Side-chain swaps in a nanobody against an Aerococcus PTS cellobiose transporter subunit IIB

Target, subunit IIB: MKKVLIVCAGGMSSSLVAKKATALFQTAGKAIEVNATSVYAGQKAIEDDQFDLYLVSPQTRMFFDQLAKFANRMHKPIAKIPPQAYVPLPRQTQMLADLIEVHLENR

Starting nanobody: EVQLVESGGGLVQPGGSLRLSCAASGFTFSDNDGIGWVRRAPGKGEELVAYLILEGSITWYADSVKGRFTISADISKNTAYLQMNSLRVEDTAVYYCARLDYYSDDIDESYYWGQGTLVTVSS

Folding the sequences together gives this model.
């Protein structure tokens, strides 16, 4: 099971984008789980080395450099989600899933 | 009851302009929301044309409309807009407004289409 974390705005609740991406992977028979959390909880998760890939949402892009410092120290990939992939619609969810797989493969 | 009602479509000549509206009821747009415009044209599936994430005022436009369309919102009126300029025949489609609720745990309530508004661009 590969674990992916999206850092997004707001509280600790799951984001719809993450849930739709996880459902798409489950339907495809791929062992990838996508979760979402806030900037503060996300930084803690990176520091505790809890995930295989970190993604930064468009609305939290200003925190990318800060979060990348922590992810790089843990030797984990981190990337920005392009705005067109951060939309909970079928085609855009597939774009996000493809981006996730690319970054997991480049490890 | 959550509703999104699109309006402002019509028949326009190439090079013309239209302003689409998306009036929301049953909820109030908040910083946790995004608003998207999707269109369906004959022979082409759905195309995400533009969206706006309210927190941070982040916008995105499809390459096919960039520089011609502008998405905006008036939170006090609970309404989103799509200003369409320099319209082309290929912009002919039914345009739908979608709520992008990024923090919902309910997959079925994550976004919401209205009935759409028809835009026809023809000489």
């Amino acid at each position: 099971m590969k674990k992916v974390l999206i850092v997004c705005a707001g509280g600790m609740s799951s984001s719809l984008v993450a849930k739709k991406a996880t459902a798409l992977f489950q339907t495809a028979g791929k062992a990838i789980e996508v979760n979402a959390t806030s900037v503060y909880a996300g930084q803690k998760a990176i520091e505790d080395d809890q995930f295989d890939l970190y993604l930064v949402s468009p609305q939290t892009r200003m925190f990318f450099d800060q979060l990348a410092k922590f992810a790089n120290r843990m030797h984990k990939p981190i990337a920005k989600i392009p705005p067109q992939a951060y939309v909970p619609l079928p085609r855009q969810t597939q774009m996000l899933a493809d981006l996730i797989e690319v970054h997991l493969e480049n490890r | 009851e959550v509703q999104l009602v699109e309006s402002g479509g019509g028949l326009v000549q190439p090079g013309g302009s239209l302003r689409l509206s998306c009036a929301a009821s049953g909820f109030t747009f908040s910083d946790n929301d995004g608003i998207g415009w999707v269109r369906r044209a004959p022979g082409k599936g759905e195309e995400l044309v533009a969206y706006l994430i309210l927190e941070g005022s982040i916008t995105w436009y499809a390459d096919s409309v960039k520089g011609r369309f502008t998405i905006s919102a008036d939170i006090s009126k609970n309404t989103a807009y799509l200003q369409m300029n320099s319209l082309r025949v290929e912009d002919t489609a039914v345009y739908y407004c979608a709520r992008l609720d990024y923090y919902s745990d309910d997959i079925d309530e994550s976004y919401y289409w209205g009935q759409g508004t028809l835009v026809t661009v023809s000489s």

The site combined the target's helical Leu16 to Lys20, its Pro58 and Gln59 loop, and a largely nonpolar stretch from Pro83 to Leu89. The nanobody met it with CDR2, CDR3 and several framework residues. Numbering is sequential along each chain, not by an antibody scheme. All structures and effects on binding here were computed, not measured.

The first mutant changed nanobody Ser104, which grazed target Leu16, to Trp. This was expected to hurt. No reliable pose emerged, so a lack of room for the indole is only a guess.

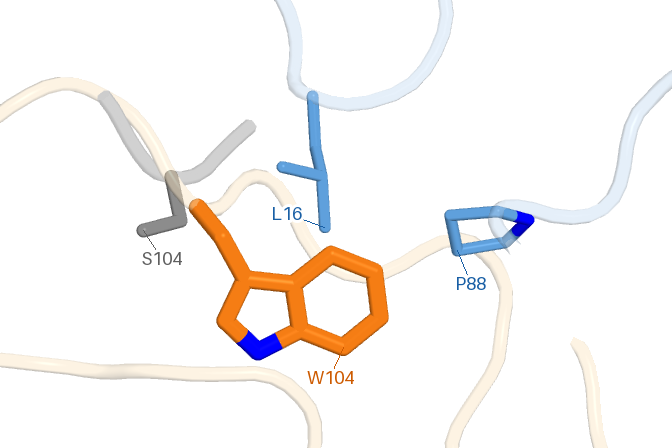
Ser104 to Trp near target Leu16 and Pro88, with the old side chain gray, the new one orange and target residues blue. Only one of the repeated predictions is pictured each time, with dashes for its possible hydrogen bonds; a bond that most other predictions lack is treated as absent in the text.

Next came Ile53 to Tyr, Ile58 to Trp and Tyr111 to Ile. Ile53 had brushed target Gln59 and Tyr86, Ile58 lay against target Pro58 and Gln59, and Tyr111 against target Leu89. The model rated binding less likely and could not place the nanobody with confidence, leaving the cause open.

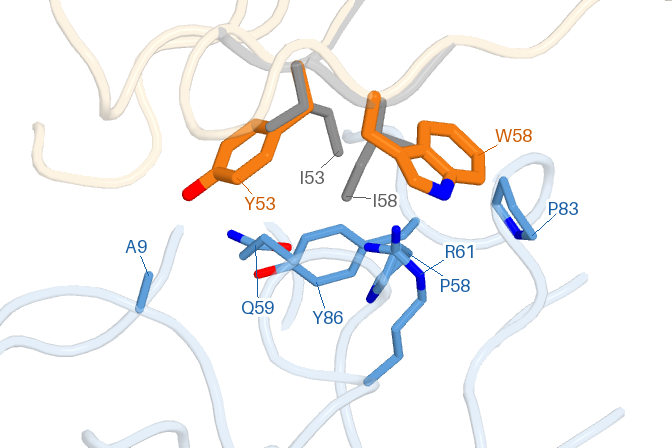
Ile53 to Tyr and Ile58 to Trp, overlaid on the earlier pose, near target Pro58, Gln59 and Tyr86.

Another mutant combined Glu55 to Tyr, Leu100 to Trp and Tyr102 to Val. Glu55 skimmed target Ala9 and Gln59, while Leu100 covered target Val87 and Pro88. Tyr102 touched target Val17, Tyr86 and Pro88, hydrogen-bonding to the Tyr86 backbone. The set was expected to hurt. Losing the tyrosine's contacts may have mattered, but there was no dependable pose to check.

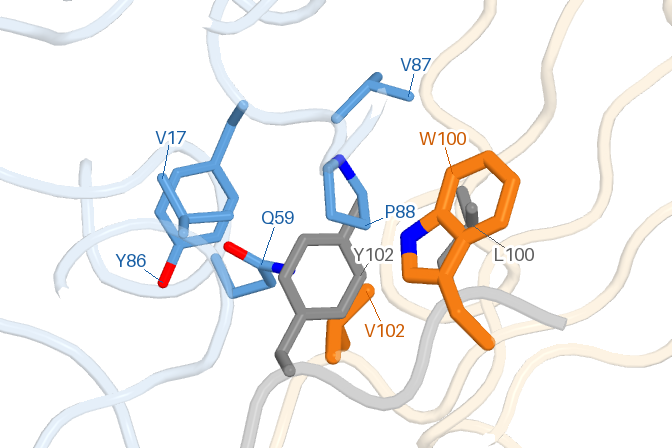
Tyr102 to Val and Leu100 to Trp near target Val17, Tyr86, Val87 and Pro88.

Asp101 to Phe and Tyr103 to Thr replaced residues in light contact, the first with target Leu16, the second with target Ala9, Gly10 and Ser13. Binding became less likely, by the model. The structure was too uncertain to say why.

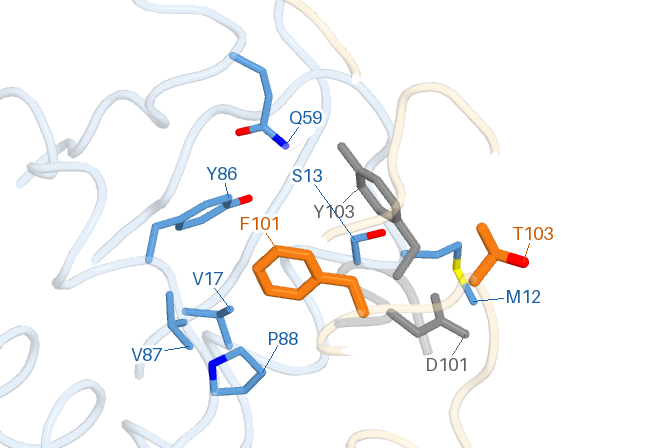
Tyr103 to Thr and Asp101 to Phe near target Met12, Ser13 and Val17.

Tyr102 to Leu, removing the ring beside target Val17, Tyr86 and Pro88, was paired with Asp105 to Arg, where the aspartate just reached target Lys19. Predicted binding was about unchanged, and the starting design remained the current lead. Leu102 touched target Pro88 and made a backbone hydrogen bond with target Leu16, while the Arg105 backbone bonded to target Lys19. These gains may have offset the lost ring contacts.

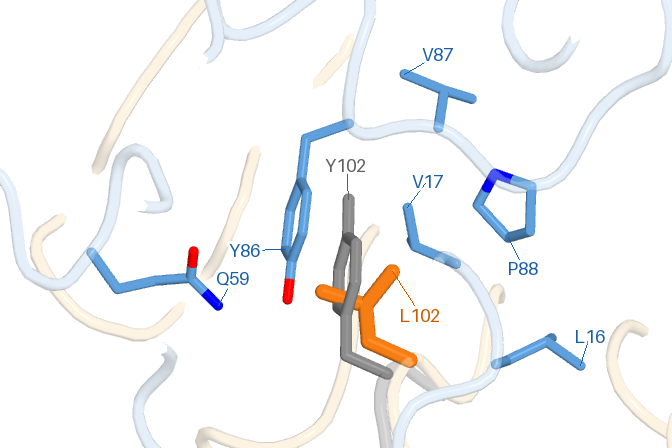
Tyr102 to Leu near target Leu16, Tyr86 and Pro88.

Nanobody Leu100, resting on target Val87 and Pro88, was then swapped alone to Phe. This was expected to help greatly, and the mutant became the current lead. The ring lay on target Pro88 and Leu89, probably a good match for that nonpolar surface. Nanobody Leu48 also reached Leu89 and nanobody Ile53 settled onto target Pro58 and Gln59, although some contacts with target Pro83 were lost.

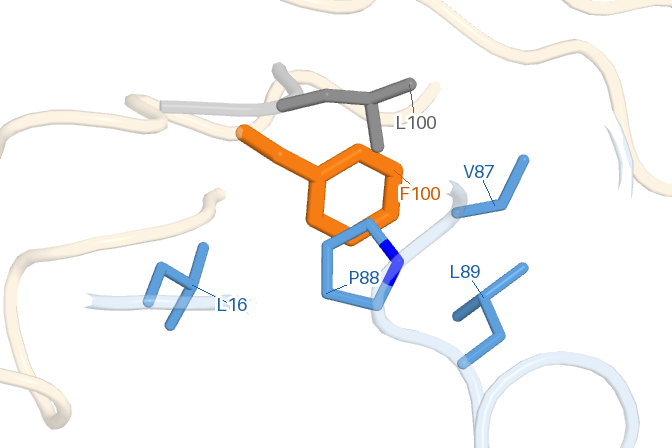
Leu100 to Phe near target Val87, Pro88 and Leu89.

Phe100 to Leu came with Asp101 to Pro and Tyr103 to Asn. In the current lead, Phe100 covered target Pro88 and Leu89, and Asp101 grazed target Leu16. Tyr103 now lay along target Gly10, Ser13 and Ser14, bonding to the Gly10 backbone. By the model, this mutant was far less likely to bind. Leu100 returned to target Val87 and Pro88, Pro101 met target Leu16, and Asn103 met target Met12 and Ser13. Losing Phe100 plausibly contributed, though the swaps were not separated.

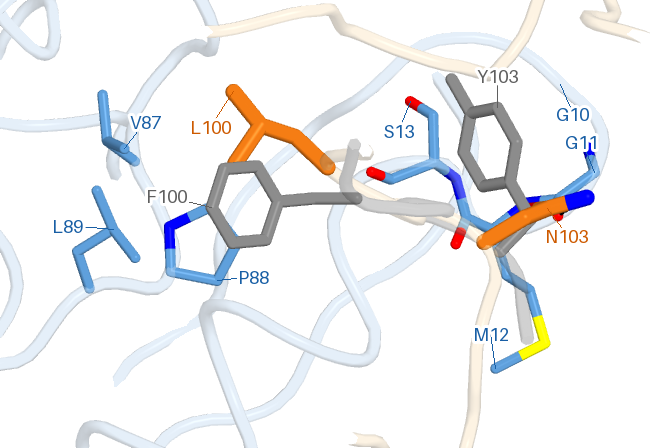
Tyr103 to Asn and Phe100 to Leu near target Met12, Ser13, Pro88 and Leu89.

Tyr103 to Ala, on its own, removed the ring from target Gly10, Ser13 and Ser14. The swap was expected to hurt. Alanine only brushed target Ser15, suggesting that the tyrosine's packing and hydrogen bond were useful in this version of the loop.

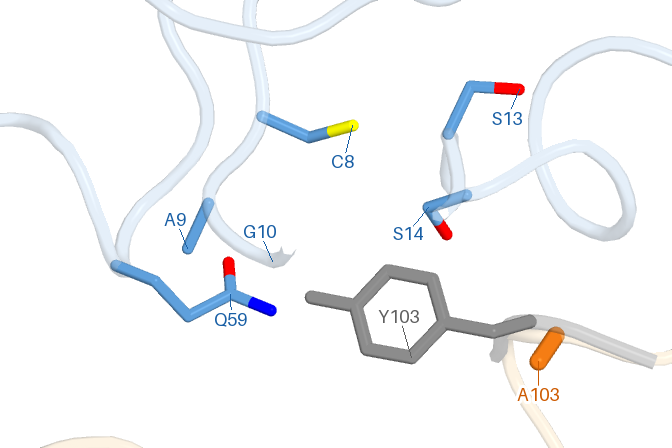
Tyr103 to Ala near target Gly10, Ser13 and Ser14.

Asp101 to Ile and Tyr111 to Phe altered residues that now scarcely reached target Leu16 and Lys20, respectively. The model made binding less likely. Ile101 pressed against target Leu16 and Phe111 against target Leu89, but nanobody Leu48 left target Val87 and Leu89, so the new packing may have come at the framework's expense.

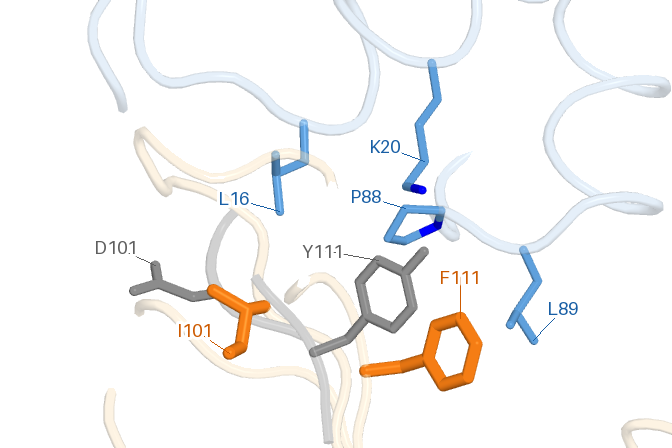
Asp101 to Ile and Tyr111 to Phe near target Leu16, Lys20 and Leu89.

Ile53 to Val trimmed one carbon from a CDR2 side chain seated on target Pro58 and Gln59. It was expected to hurt badly. Valine kept Gln59 but lost Pro58, which suggests that the longer side chain was needed to reach the proline ring.

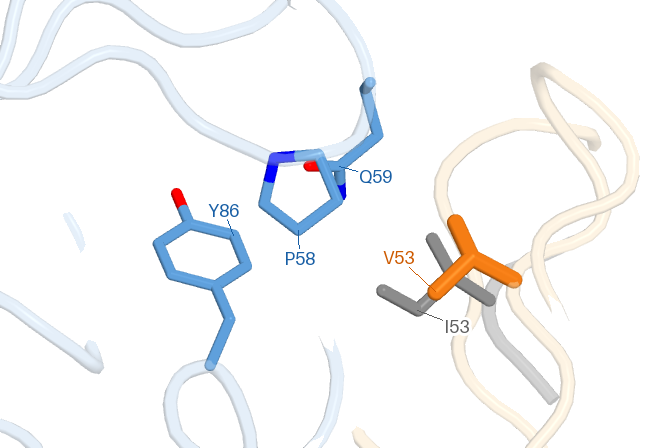
Ile53 to Val near target Pro58, Gln59 and Tyr86.

Tyr102 to Leu, Tyr103 to Ala and Tyr111 to Ile were then made together. Tyr102 had touched target Val17 and Tyr86 and bonded to the target backbone at Ser15, Leu16 and Tyr86. Tyr103 lay on target Gly10, Ser13 and Ser14, and Tyr111 grazed target Lys20. This mutant was more likely to bind, by the model, and became the current lead. Leu102 sat on target Tyr86 and Pro88, Ala103 met target Met12, and Ile111 stayed peripheral. Nanobody Tyr51 gained packing and a hydrogen bond at target Tyr86. Since Ala103 alone had been unfavorable, the swaps probably depended on one another.

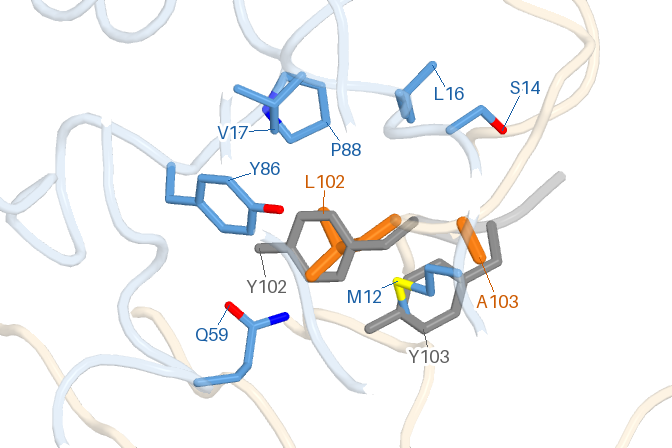
Tyr102 to Leu and Tyr103 to Ala near target Met12, Tyr86 and Pro88.

Tyr51 to Ile, Ser104 to Ala and Ser110 to Ile followed. Tyr51 had engaged target Tyr86 and Val87, Ser104 skimmed target Ser14 to Leu16 and Lys19, and Ser110 touched target Leu16. Together the swaps were expected to hurt. Ile51 touched target Gln84 and Val87 but had no hydroxyl for the Tyr86 backbone, one possible cause. Ala104 engaged target Leu16, while Ile110 found no lasting contact.

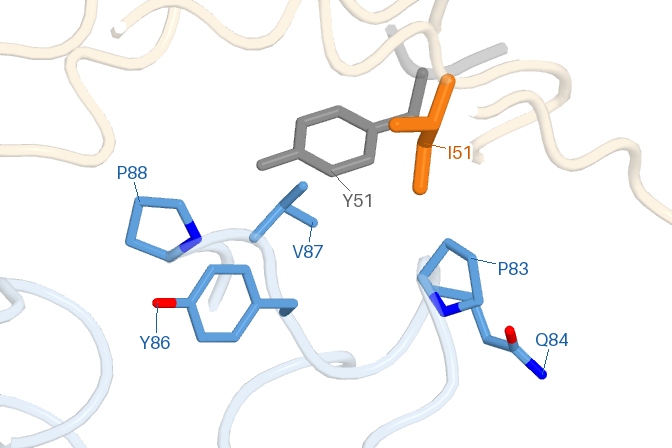
Tyr51 to Ile near target Gln84, Tyr86 and Val87.

Nanobody Phe100, by now spanning target Val87, Pro88 and Leu89, was swapped to Ile. The model judged binding less likely. Isoleucine retained only Pro88, so hydrophobicity apparently could not replace the ring's breadth.

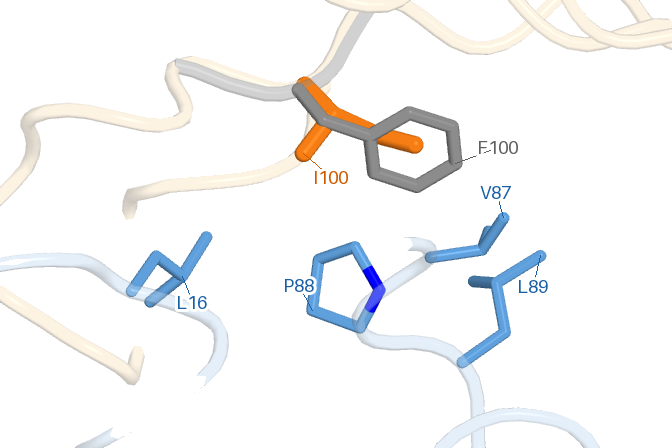
Phe100 to Ile near target Val87, Pro88 and Leu89.

Ile107 to Trp enlarged a side chain lying against target Lys19 and Lys20. The swap was expected to hurt. Tryptophan kept both lysines and added target Ala23, so the contacts did not explain the result.

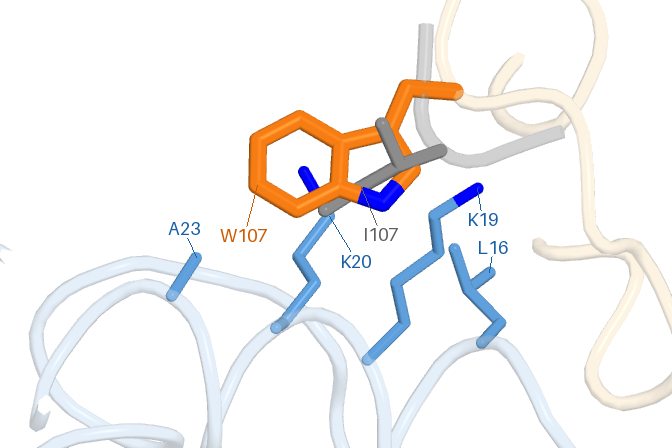
Ile107 to Trp near target Lys19, Lys20 and Ala23.

Asn32 to Leu in CDR1 was paired with Ser110 to Gly; the old residues touched target Met12 and Leu16, respectively. The pair was expected to help and was carried into the current lead. Leu32 met target Ser13, Gly110 only brushed target Leu16, and nanobody Leu102 gained contact with Ser13 and a backbone bond with target Ser15. CDR3 may have seated better against the helix, though neither swap can take the credit alone.

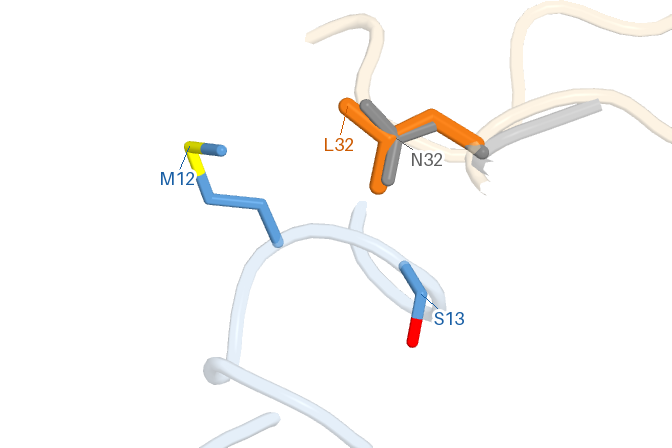
Asn32 to Leu near target Met12 and Ser13.

Leu102 to Thr changed a residue that touched target Ser13 and Pro88 and paired its backbone with target Ser15 and Leu16. Binding was far less likely, by the model. Threonine kept those bonds and added one to the Ser13 backbone, but lost the packing, and nanobody Tyr51 and Ser104 also lost contacts. Nonpolar bulk seemed to matter more here than an extra hydrogen bond.

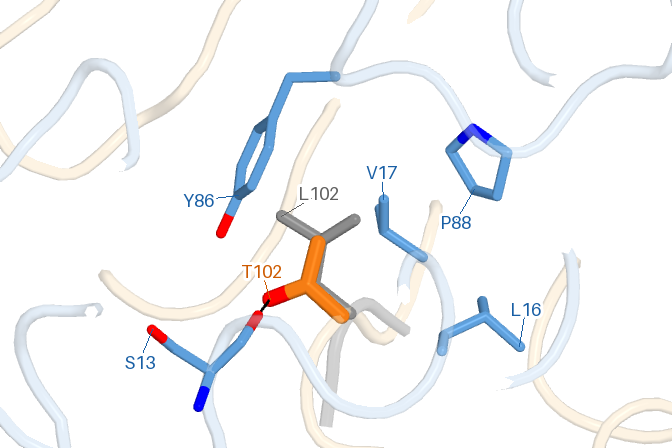
Leu102 to Thr near target Ser13, Leu16 and Pro88.

The best design overall carried Asn32 to Leu, Leu100 to Phe, Tyr102 to Leu, Tyr103 to Ala, Ser110 to Gly and Tyr111 to Ile. By the model, it was far more likely to bind than the start, and its interface was confidently predicted.

Final nanobody: EVQLVESGGGLVQPGGSLRLSCAASGFTFSDLDGIGWVRRAPGKGEELVAYLILEGSITWYADSVKGRFTISADISKNTAYLQMNSLRVEDTAVYYCARFDLASDDIDEGIYWGQGTLVTVSS

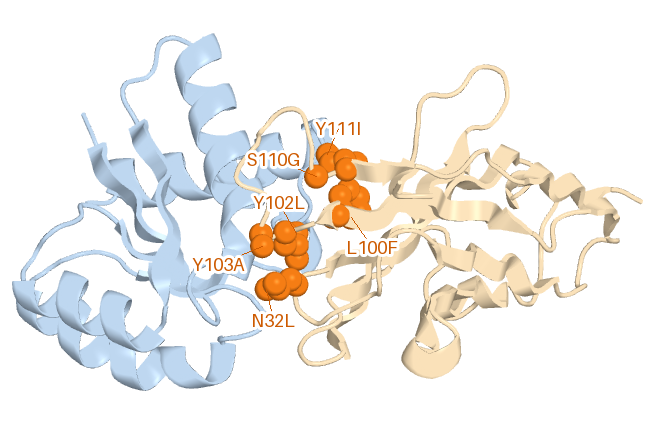
The final complex, with the target pale blue, the nanobody pale orange and side chains differing from the start as orange spheres.

The predictions favored well-sized nonpolar side chains on the binder: Phe100 across target Val87 to Leu89, Leu102 between target Ser13 and Pro88, and Ile53 reaching target Pro58. Around these, the favored design bonded its Tyr51 to the target Tyr86 backbone, paired its CDR3 backbone with target Ser15 and Leu16, and laid framework Leu48 and Trp113 on target Val87 and Leu89. Small residues at binder positions 103 and 110 were favored only alongside other swaps. The predictions argued against shortening the binder's Ile53, making its position 100 aliphatic, putting a small polar residue at 102, or placing tryptophan at 104 or 107.